Researcher: The target is the bacillithiol system protein YtxJ from Cytophagales: MSYPLNWKSLDTIEEFDRLVETSRDKPALIFKHRPSSPESTHALQTLEADWSISPENLDLYMVDVMKDKDVAEAVTDMAGVINEYPQVLLFADGVTMYDESREMISVKKIKLALKIINRTFKWMETRV

The starting binder is an antibody Fv, its heavy chain (HC) and light chain (LC) each numbered sequentially: VH: QVQLQESGPGLVKPSETLSLTCTVSGFKISDFTHHWVRQAPGKGLEWLGVIFASGEAAYNTPFTSRLTISVDTSKNQFSLKLSSVTAADTAVYYCARLNSFPFDHWGQGTLVTVSS VL: EIVLTQSPDFQSVTPKEKVTITCRASQSVKIILHWYQQKPDQSPKLLIKHATTLESGIPSRFSGSGSGTDFTLTINSLEAEDAATYYCQQSYSGPYTFGQGTKLEIK

Folding the sequences together gives this model.
Amino acid sequence: MSYPLNWKSLDTIEEFDRLVETSRDKPALIFKHRPSSPESTHALQTLEADWSISPENLDLYMVDVMKDKDVAEAVTDMAGVINEYPQVLLFADGVTMYDESREMISVKKIKLALKIINRTFKWMETRV
Amino acid sequence: QVQLQESGPGLVKPSETLSLTCTVSGFKISDFTHHWVRQAPGKGLEWLGVIFASGEAAYNTPFTSRLTISVDTSKNQFSLKLSSVTAADTAVYYCARLNSFPFDHWGQGTLVTVSS
Amino acid sequence: EIVLTQSPDFQSVTPKEKVTITCRASQSVKIILHWYQQKPDQSPKLLIKHATTLESGIPSRFSGSGSGTDFTLTINSLEAEDAATYYCQQSYSGPYTFGQGTKLEIK
């Protein structure tokens, strides 16, 4: 299924490792999706309908948790969280900064998390 | 299972350096930011600072001249050094992991007493 | 720096009562306000994250509400094991700060 927000498919562990490294320069969001799940599809549709984040501020990735189970597990293992779907994970500076699952996923919360991440890095730069 | 454990001397003389280590297990230290928080006896919680696996650190304003936080990712450890201590630095020191903005896991704490 | 002011500082309560603790921030922290429970000689334990979200394994008698500057922790039917000190904490803006704490005792 093609998504209008330019989701990049995350199909291999190597691609996930590269995502973590590039997050040092630009935050990345992973959406863990189960296409056969009405709940997962609804969450994705809601994200797309409400989406208001510039692609210059956030890279978007999608994992099909059924097709690419090893990648989905690797993402969850690094983040140290319960493996769920739908689930979003936000990476910045090589670390997991935010995760959210199921009905709690929203564009408003992702925007707030991104704002806090940017405020934190800016504050840290003034204190080094 | 996620665990954090503080270690270090419980007694430090005034004007010397307080030094503590936090050892983490059940996760890679490089996957999260790590923090030090302290609590003077009978008092509230005070955030001291944060460290990333990269070695980047930031400190609460009162501590910027005296506090150093460092990390050794190969040992799954991060450390605190607080120089020029006084009796006001007597506290229980906690290490903690930040996850999605709260501190979701804490060490059990270690009391450090500053006394002659 | 964002100052968090809790109310009350201390409360003596009877089991099964409803208890309300408030936290006021000196400026908006949006929903990035968390609640911790600390029992004597123990480390803090996360109860509620993001103002309203109950942490896994925490009893449903605990709930949180609010956004912006005014926040509330509620214990709907107090149990003896809930005797502890409660802290609010913000991580919206560095430096991160805690409220001064609210101590609950059982009568």

How does it sit?

Modeller: All structures and binding effects here come from computation, not measurement. The Fv lies against a target helix bearing Leu112, Ile116, Arg119, Trp123 and Met124. LC loops cover much of that stretch, while HC Phe52 and Phe101 reach between it and the segment from Asp93 to Tyr98.

Researcher: What does LC glycine 94 to proline do?

Modeller: It gives a predicted gain and joins the parent sequence. Glycine, in CDR-L3, offers only a backbone hydrogen bond to target Trp123. Proline instead packs against target Arg119, Thr120 and Trp123, probably adding nonpolar surface and stiffening the loop. LC Tyr92 replaces LC Ser93 in hydrogen bonding to Arg119, LC Lys30 is no longer close to target Lys115, and LC Ile31 leaves target Leu112.

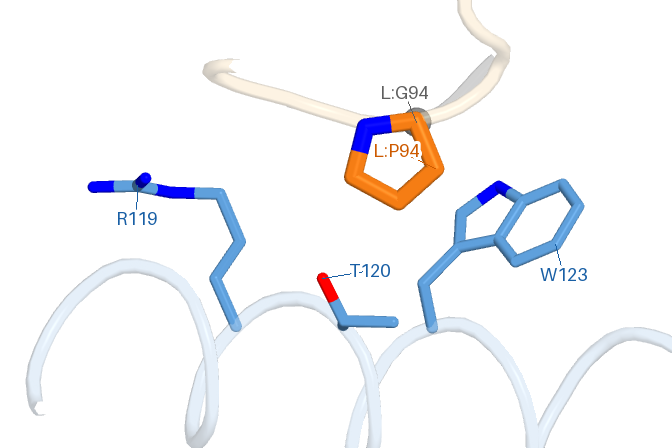
LC glycine 94 (gray) to proline (orange), with target Arg119, Thr120 and Trp123 (blue). These views use one predicted model apiece and draw its polar contacts as dashes; the text counts only contacts that most of the models share.

Researcher: And HC phenylalanine 52 to tyrosine?

Modeller: Predicted binding is far weaker. This CDR-H2 phenylalanine nestles among target Asp93, Val95, Phe121 and Met124. With tyrosine, the complex cannot be placed reliably, so I can only infer that the hydroxyl suits this largely nonpolar site poorly.

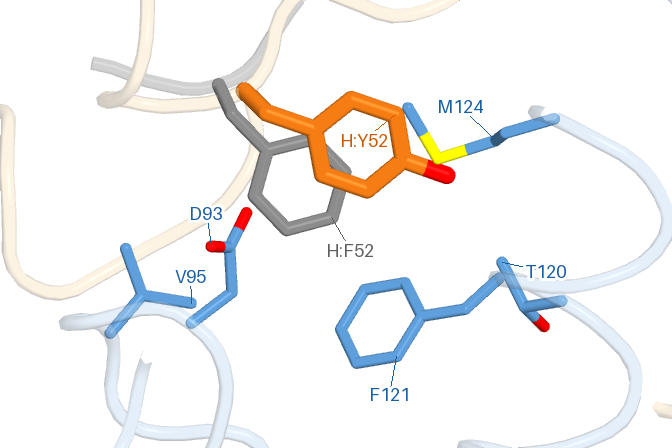
HC phenylalanine 52 to tyrosine, overlaid on the parent pose, with target Asp93, Val95, Thr120, Phe121 and Met124.

Researcher: What about LC proline 94 to isoleucine?

Modeller: A large predicted loss follows. No dependable pose emerges to compare with proline's contacts at target Arg119, Thr120 and Trp123. Hydrophobicity alone seems insufficient, and the compact ring or its backbone constraint may be what counts.

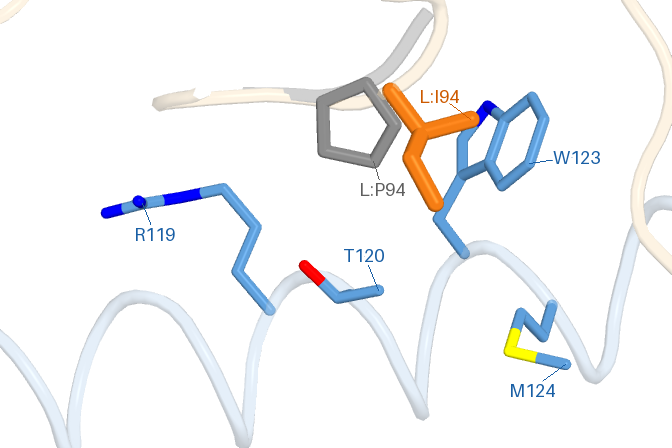
LC proline 94 to isoleucine, overlaid on the parent pose, with target Arg119, Thr120, Trp123 and Met124.

Researcher: How does HC phenylalanine 52 to tryptophan fare?

Modeller: Predicted binding is about the same, so phenylalanine stays. Tryptophan keeps its partners and adds target Thr120. A larger ring apparently fits, suggesting that tyrosine's problem is its hydroxyl rather than its size.

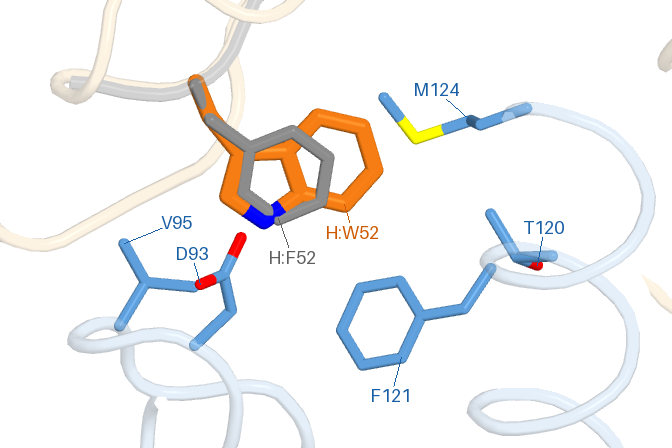
HC phenylalanine 52 to tryptophan, with target Asp93, Val95, Thr120, Phe121 and Met124.

Researcher: What comes of LC histidine 50 to asparagine?

Modeller: It weakens predicted binding. This CDR-L2 histidine only grazes target Tyr98, and asparagine makes no lasting contact. HC Ser100 also loses its packing against Tyr98 and its bond to the target Asp99 backbone, and HC Asp31 its backbone bond to target Thr96. Histidine may help seat the HC loops along that strand.

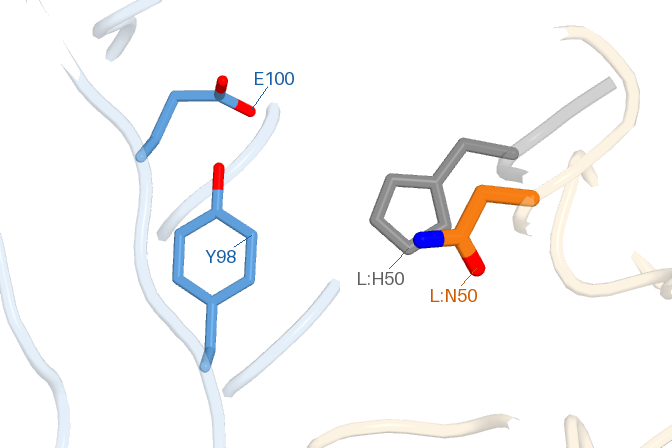
LC histidine 50 to asparagine, with target Tyr98 and Glu100.

Researcher: And HC serine 100 to glutamate?

Modeller: The predicted loss is large. Serine, in CDR-H3, rests against target Tyr98 and hydrogen bonds to target Asp99, including its backbone. Glutamate yields no trustworthy pose; plausibly, a longer, negative side chain crowds the strand and repels Asp99.

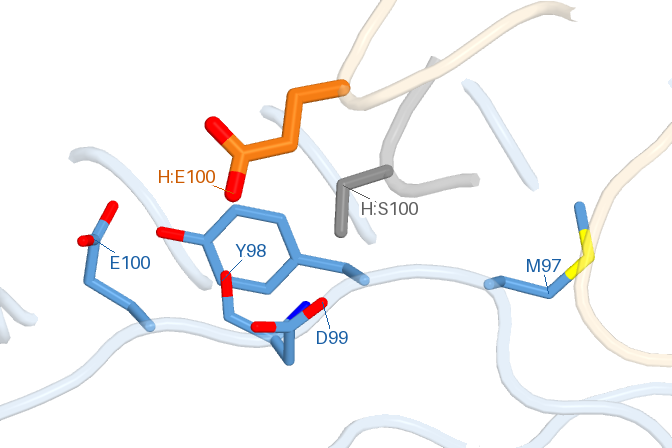
HC serine 100 to glutamate, overlaid on the parent pose, with target Met97, Tyr98, Asp99 and Glu100.

Researcher: What happens with LC lysine 30 to aspartate?

Modeller: Predicted binding is much stronger, and the mutation enters the parent sequence. Both residues touch target Leu112 from CDR-L1, and LC Ile31 regains its contact there. That hardly explains so large an effect. My inference is electrostatic: with target Lys115 and Arg119 on this helix, a negative residue should be more welcome than a positive one.

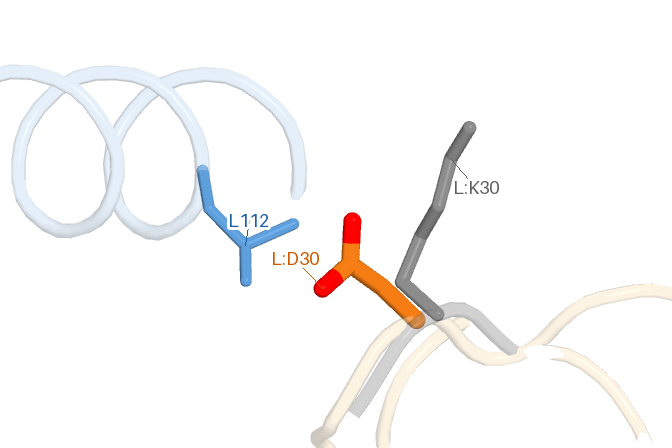
LC lysine 30 to aspartate, with target Leu112.

Researcher: What about HC serine 30 to aspartate?

Modeller: The prediction hardly moves, and serine stays. Either residue merely brushes target Gly94 and Val95 from CDR-H1, so this position seems peripheral.

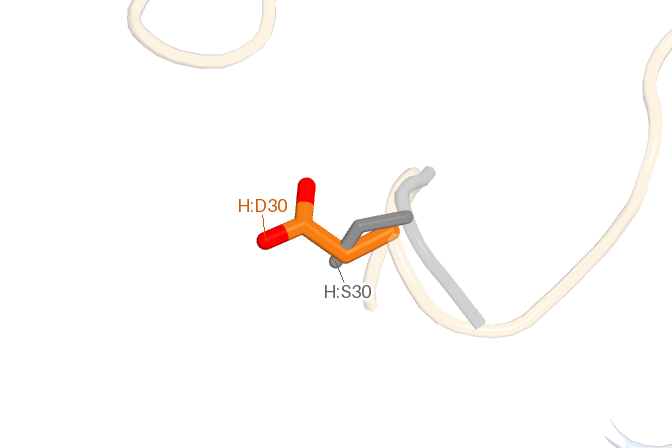
HC serine 30 to aspartate, with no target residue near enough to draw.

Researcher: And LC serine 93 to aspartate?

Modeller: Predicted binding is essentially unchanged, so it is not kept. Serine scarcely reaches target Arg119, whereas aspartate packs against it and forms a salt bridge. The cost of stripping water from both charges may cancel the attraction.

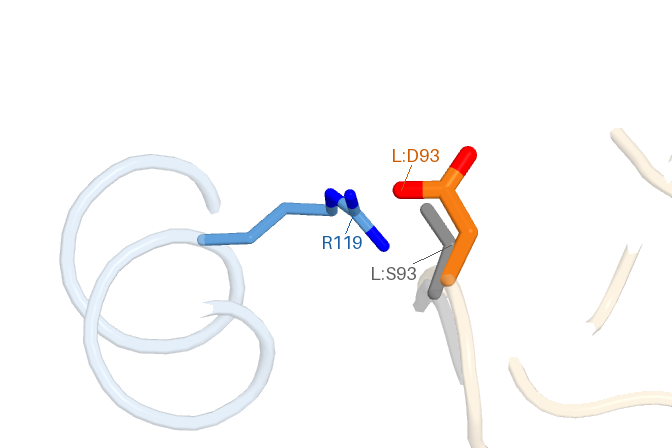
LC serine 93 to aspartate, with target Arg119.

Researcher: This round pairs LC aspartate 30 to isoleucine with LC proline 94 to leucine. What results?

Modeller: The pair brings a predicted loss. LC Ile30 still touches target Leu112 but carries no charge. LC Leu94 keeps target Thr120 and Trp123, adding a backbone bond to the latter, but loses target Arg119. LC Tyr92's bonds to Arg119 and HC Trp47's contact with Trp123 also go, although LC Ser93 now bonds to Arg119 and HC Glu56 meets target Met124. Either mutation, or both, could be responsible.

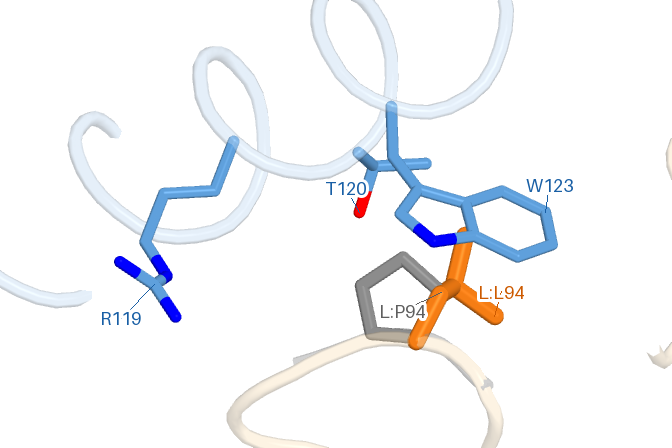
LC proline 94 to leucine, with target Arg119, Thr120 and Trp123.

Researcher: How about HC phenylalanine 101 to tryptophan with LC serine 93 to aspartate?

Modeller: Together they weaken predicted binding. Tryptophan retains phenylalanine's contacts with target Tyr98, Ala113 and Ile116, adding Met97 and Ile117. LC Asp93 again bridges to target Arg119, but that arginine loses its backbone bond with LC Tyr92 and its packing with LC Pro94. Since aspartate alone is neutral, suspicion falls on tryptophan, whose bulk may shift the fit.

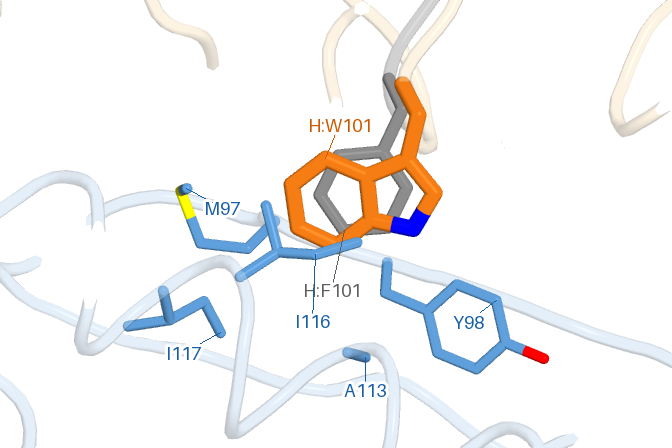
HC phenylalanine 101 to tryptophan, with target Met97, Tyr98, Ala113, Ile116 and Ile117.

Researcher: And HC asparagine 99 to valine with LC aspartate 30 to glutamate?

Modeller: Predicted binding holds level, and neither is adopted. Asparagine skims target Ala79, Gly80 and Asp99; valine skims Val81 and Asp99. Glutamate keeps target Leu112 and adds a salt bridge to target Lys115. Either acid may serve at LC position 30, though the two mutations could offset each other.

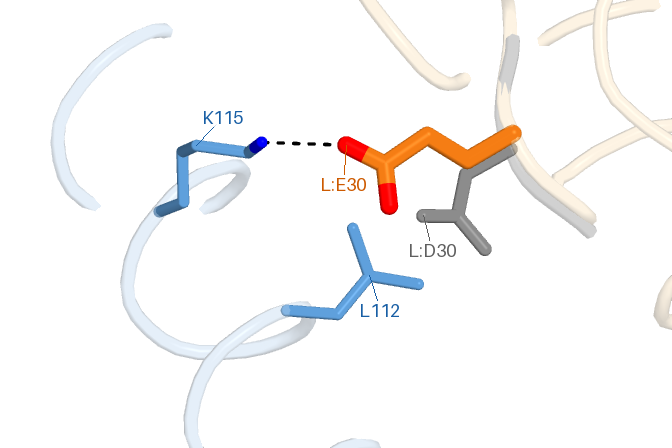
LC aspartate 30 to glutamate, with target Leu112 and Lys115.

Researcher: What does HC alanine 57 to tryptophan do?

Modeller: There is no clear predicted change, so alanine remains. It lightly touches target Met124, while tryptophan reaches target Arg127 and Val128, with a backbone bond to Arg127, and HC Glu56 picks up Met124. These extra contacts may count for little because the target's chain end is mobile.

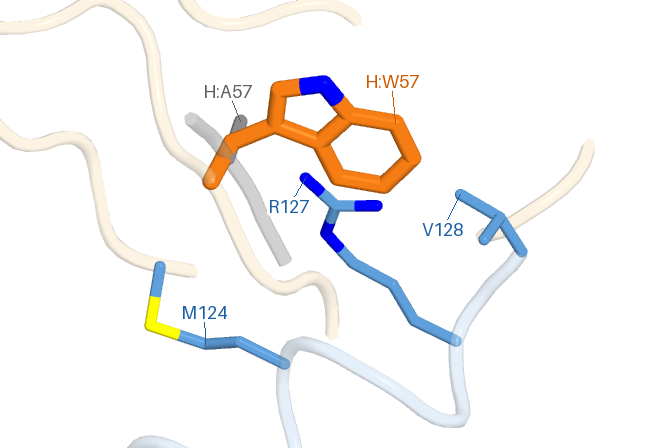
HC alanine 57 to tryptophan, with target Met124, Arg127 and Val128.

Researcher: And HC phenylalanine 101 to leucine?

Modeller: Binding is predicted to be weaker. Leucine holds target Ile116 but gives up Tyr98 and Ala113. HC Asp31's backbone bond to target Thr96 and LC Ile31's contact with target Leu112 disappear too. Leucine seems too small to span strand and helix as the flat ring does.

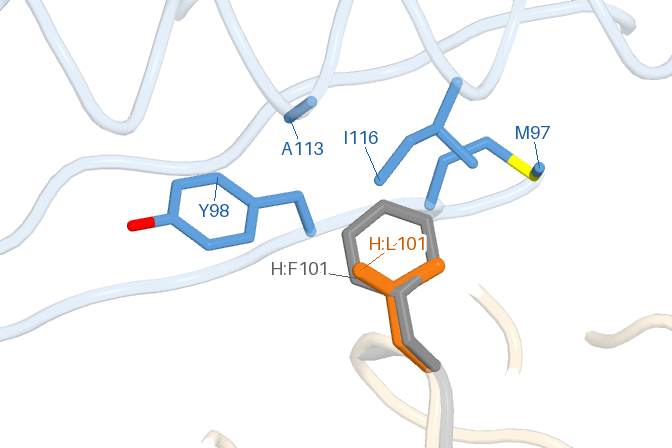
HC phenylalanine 101 to leucine, with target Met97, Tyr98, Ala113 and Ile116.

Researcher: What about HC asparagine 99 to lysine with HC proline 102 to alanine?

Modeller: This round gives a predicted gain, and both join the parent sequence. Where asparagine only skims the surface, lysine hydrogen bonds to the backbone of target Gly80. Neither residue at HC position 102 makes a stable contact. HC Phe101 adds target Ile117 and LC His50 settles against target Tyr98, while LC Pro95 eases off target Trp123. Lysine's reach or a freer CDR-H3 could help, but their shares cannot be separated.

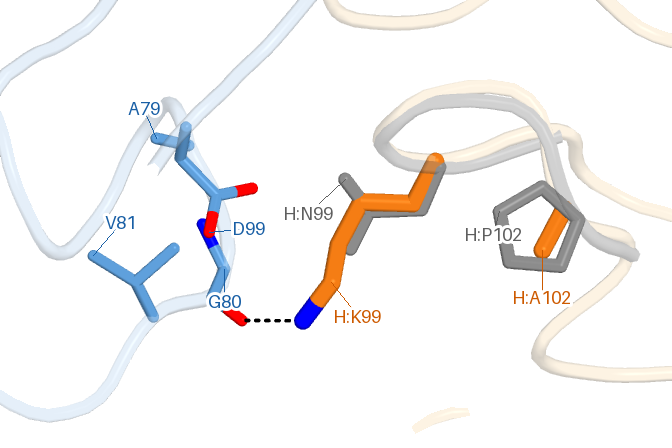
HC asparagine 99 to lysine and proline 102 to alanine, with target Ala79, Gly80, Val81 and Asp99.

Researcher: How does LC proline 95 to valine fare?

Modeller: It leaves predicted binding much as it is, and proline stays. Valine turns a glancing touch on target Trp123 into packing, perhaps adding little because other binder residues already cover that ring.

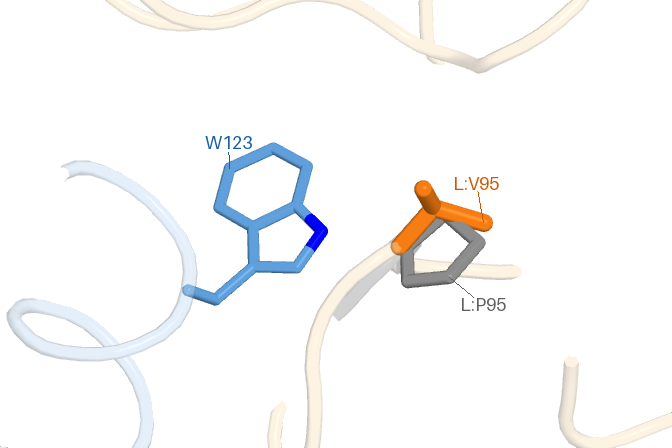
LC proline 95 to valine, with target Trp123.

Researcher: Which design ranks highest overall?

Modeller: The one carrying LC Asp30 and Pro94 with HC Lys99 and Ala102, whose predicted binding is far stronger than the start's, with a confidently modelled interface: VH: QVQLQESGPGLVKPSETLSLTCTVSGFKISDFTHHWVRQAPGKGLEWLGVIFASGEAAYNTPFTSRLTISVDTSKNQFSLKLSSVTAADTAVYYCARLKSFAFDHWGQGTLVTVSS VL: EIVLTQSPDFQSVTPKEKVTITCRASQSVDIILHWYQQKPDQSPKLLIKHATTLESGIPSRFSGSGSGTDFTLTINSLEAEDAATYYCQQSYSPPYTFGQGTKLEIK

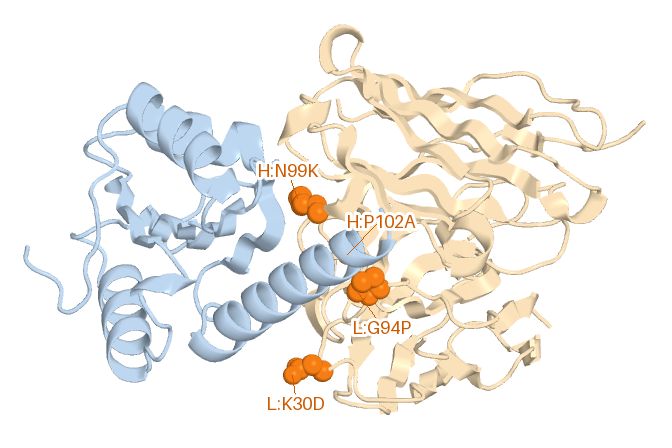
The whole final complex, target pale blue and binder pale orange, with side chains that differ from the start as orange spheres.

Researcher: So what does this target want from a binder?

Modeller: The predictions favor closely fitted rings along its helix: phenylalanine at HC 101 between target Tyr98 and Ile116, phenylalanine or tryptophan at HC 52 by target Phe121 and Met124, and proline at LC 94 against target Trp123, with LC Tyr92 holding target Arg119. They favor an acid at LC 30, near target Lys115, and a small hydrogen-bonding serine at HC 100 beside the strand, apparently supported by LC His50. HC Lys99 and Ala102 are favored as a pair.

They argue against tyrosine at HC 52, glutamate at HC 100, leucine and probably tryptophan at HC 101, lysine at LC 30, asparagine at LC 50 and isoleucine at LC 94. Extra packing or a salt bridge at the rim does not by itself promise a predicted gain.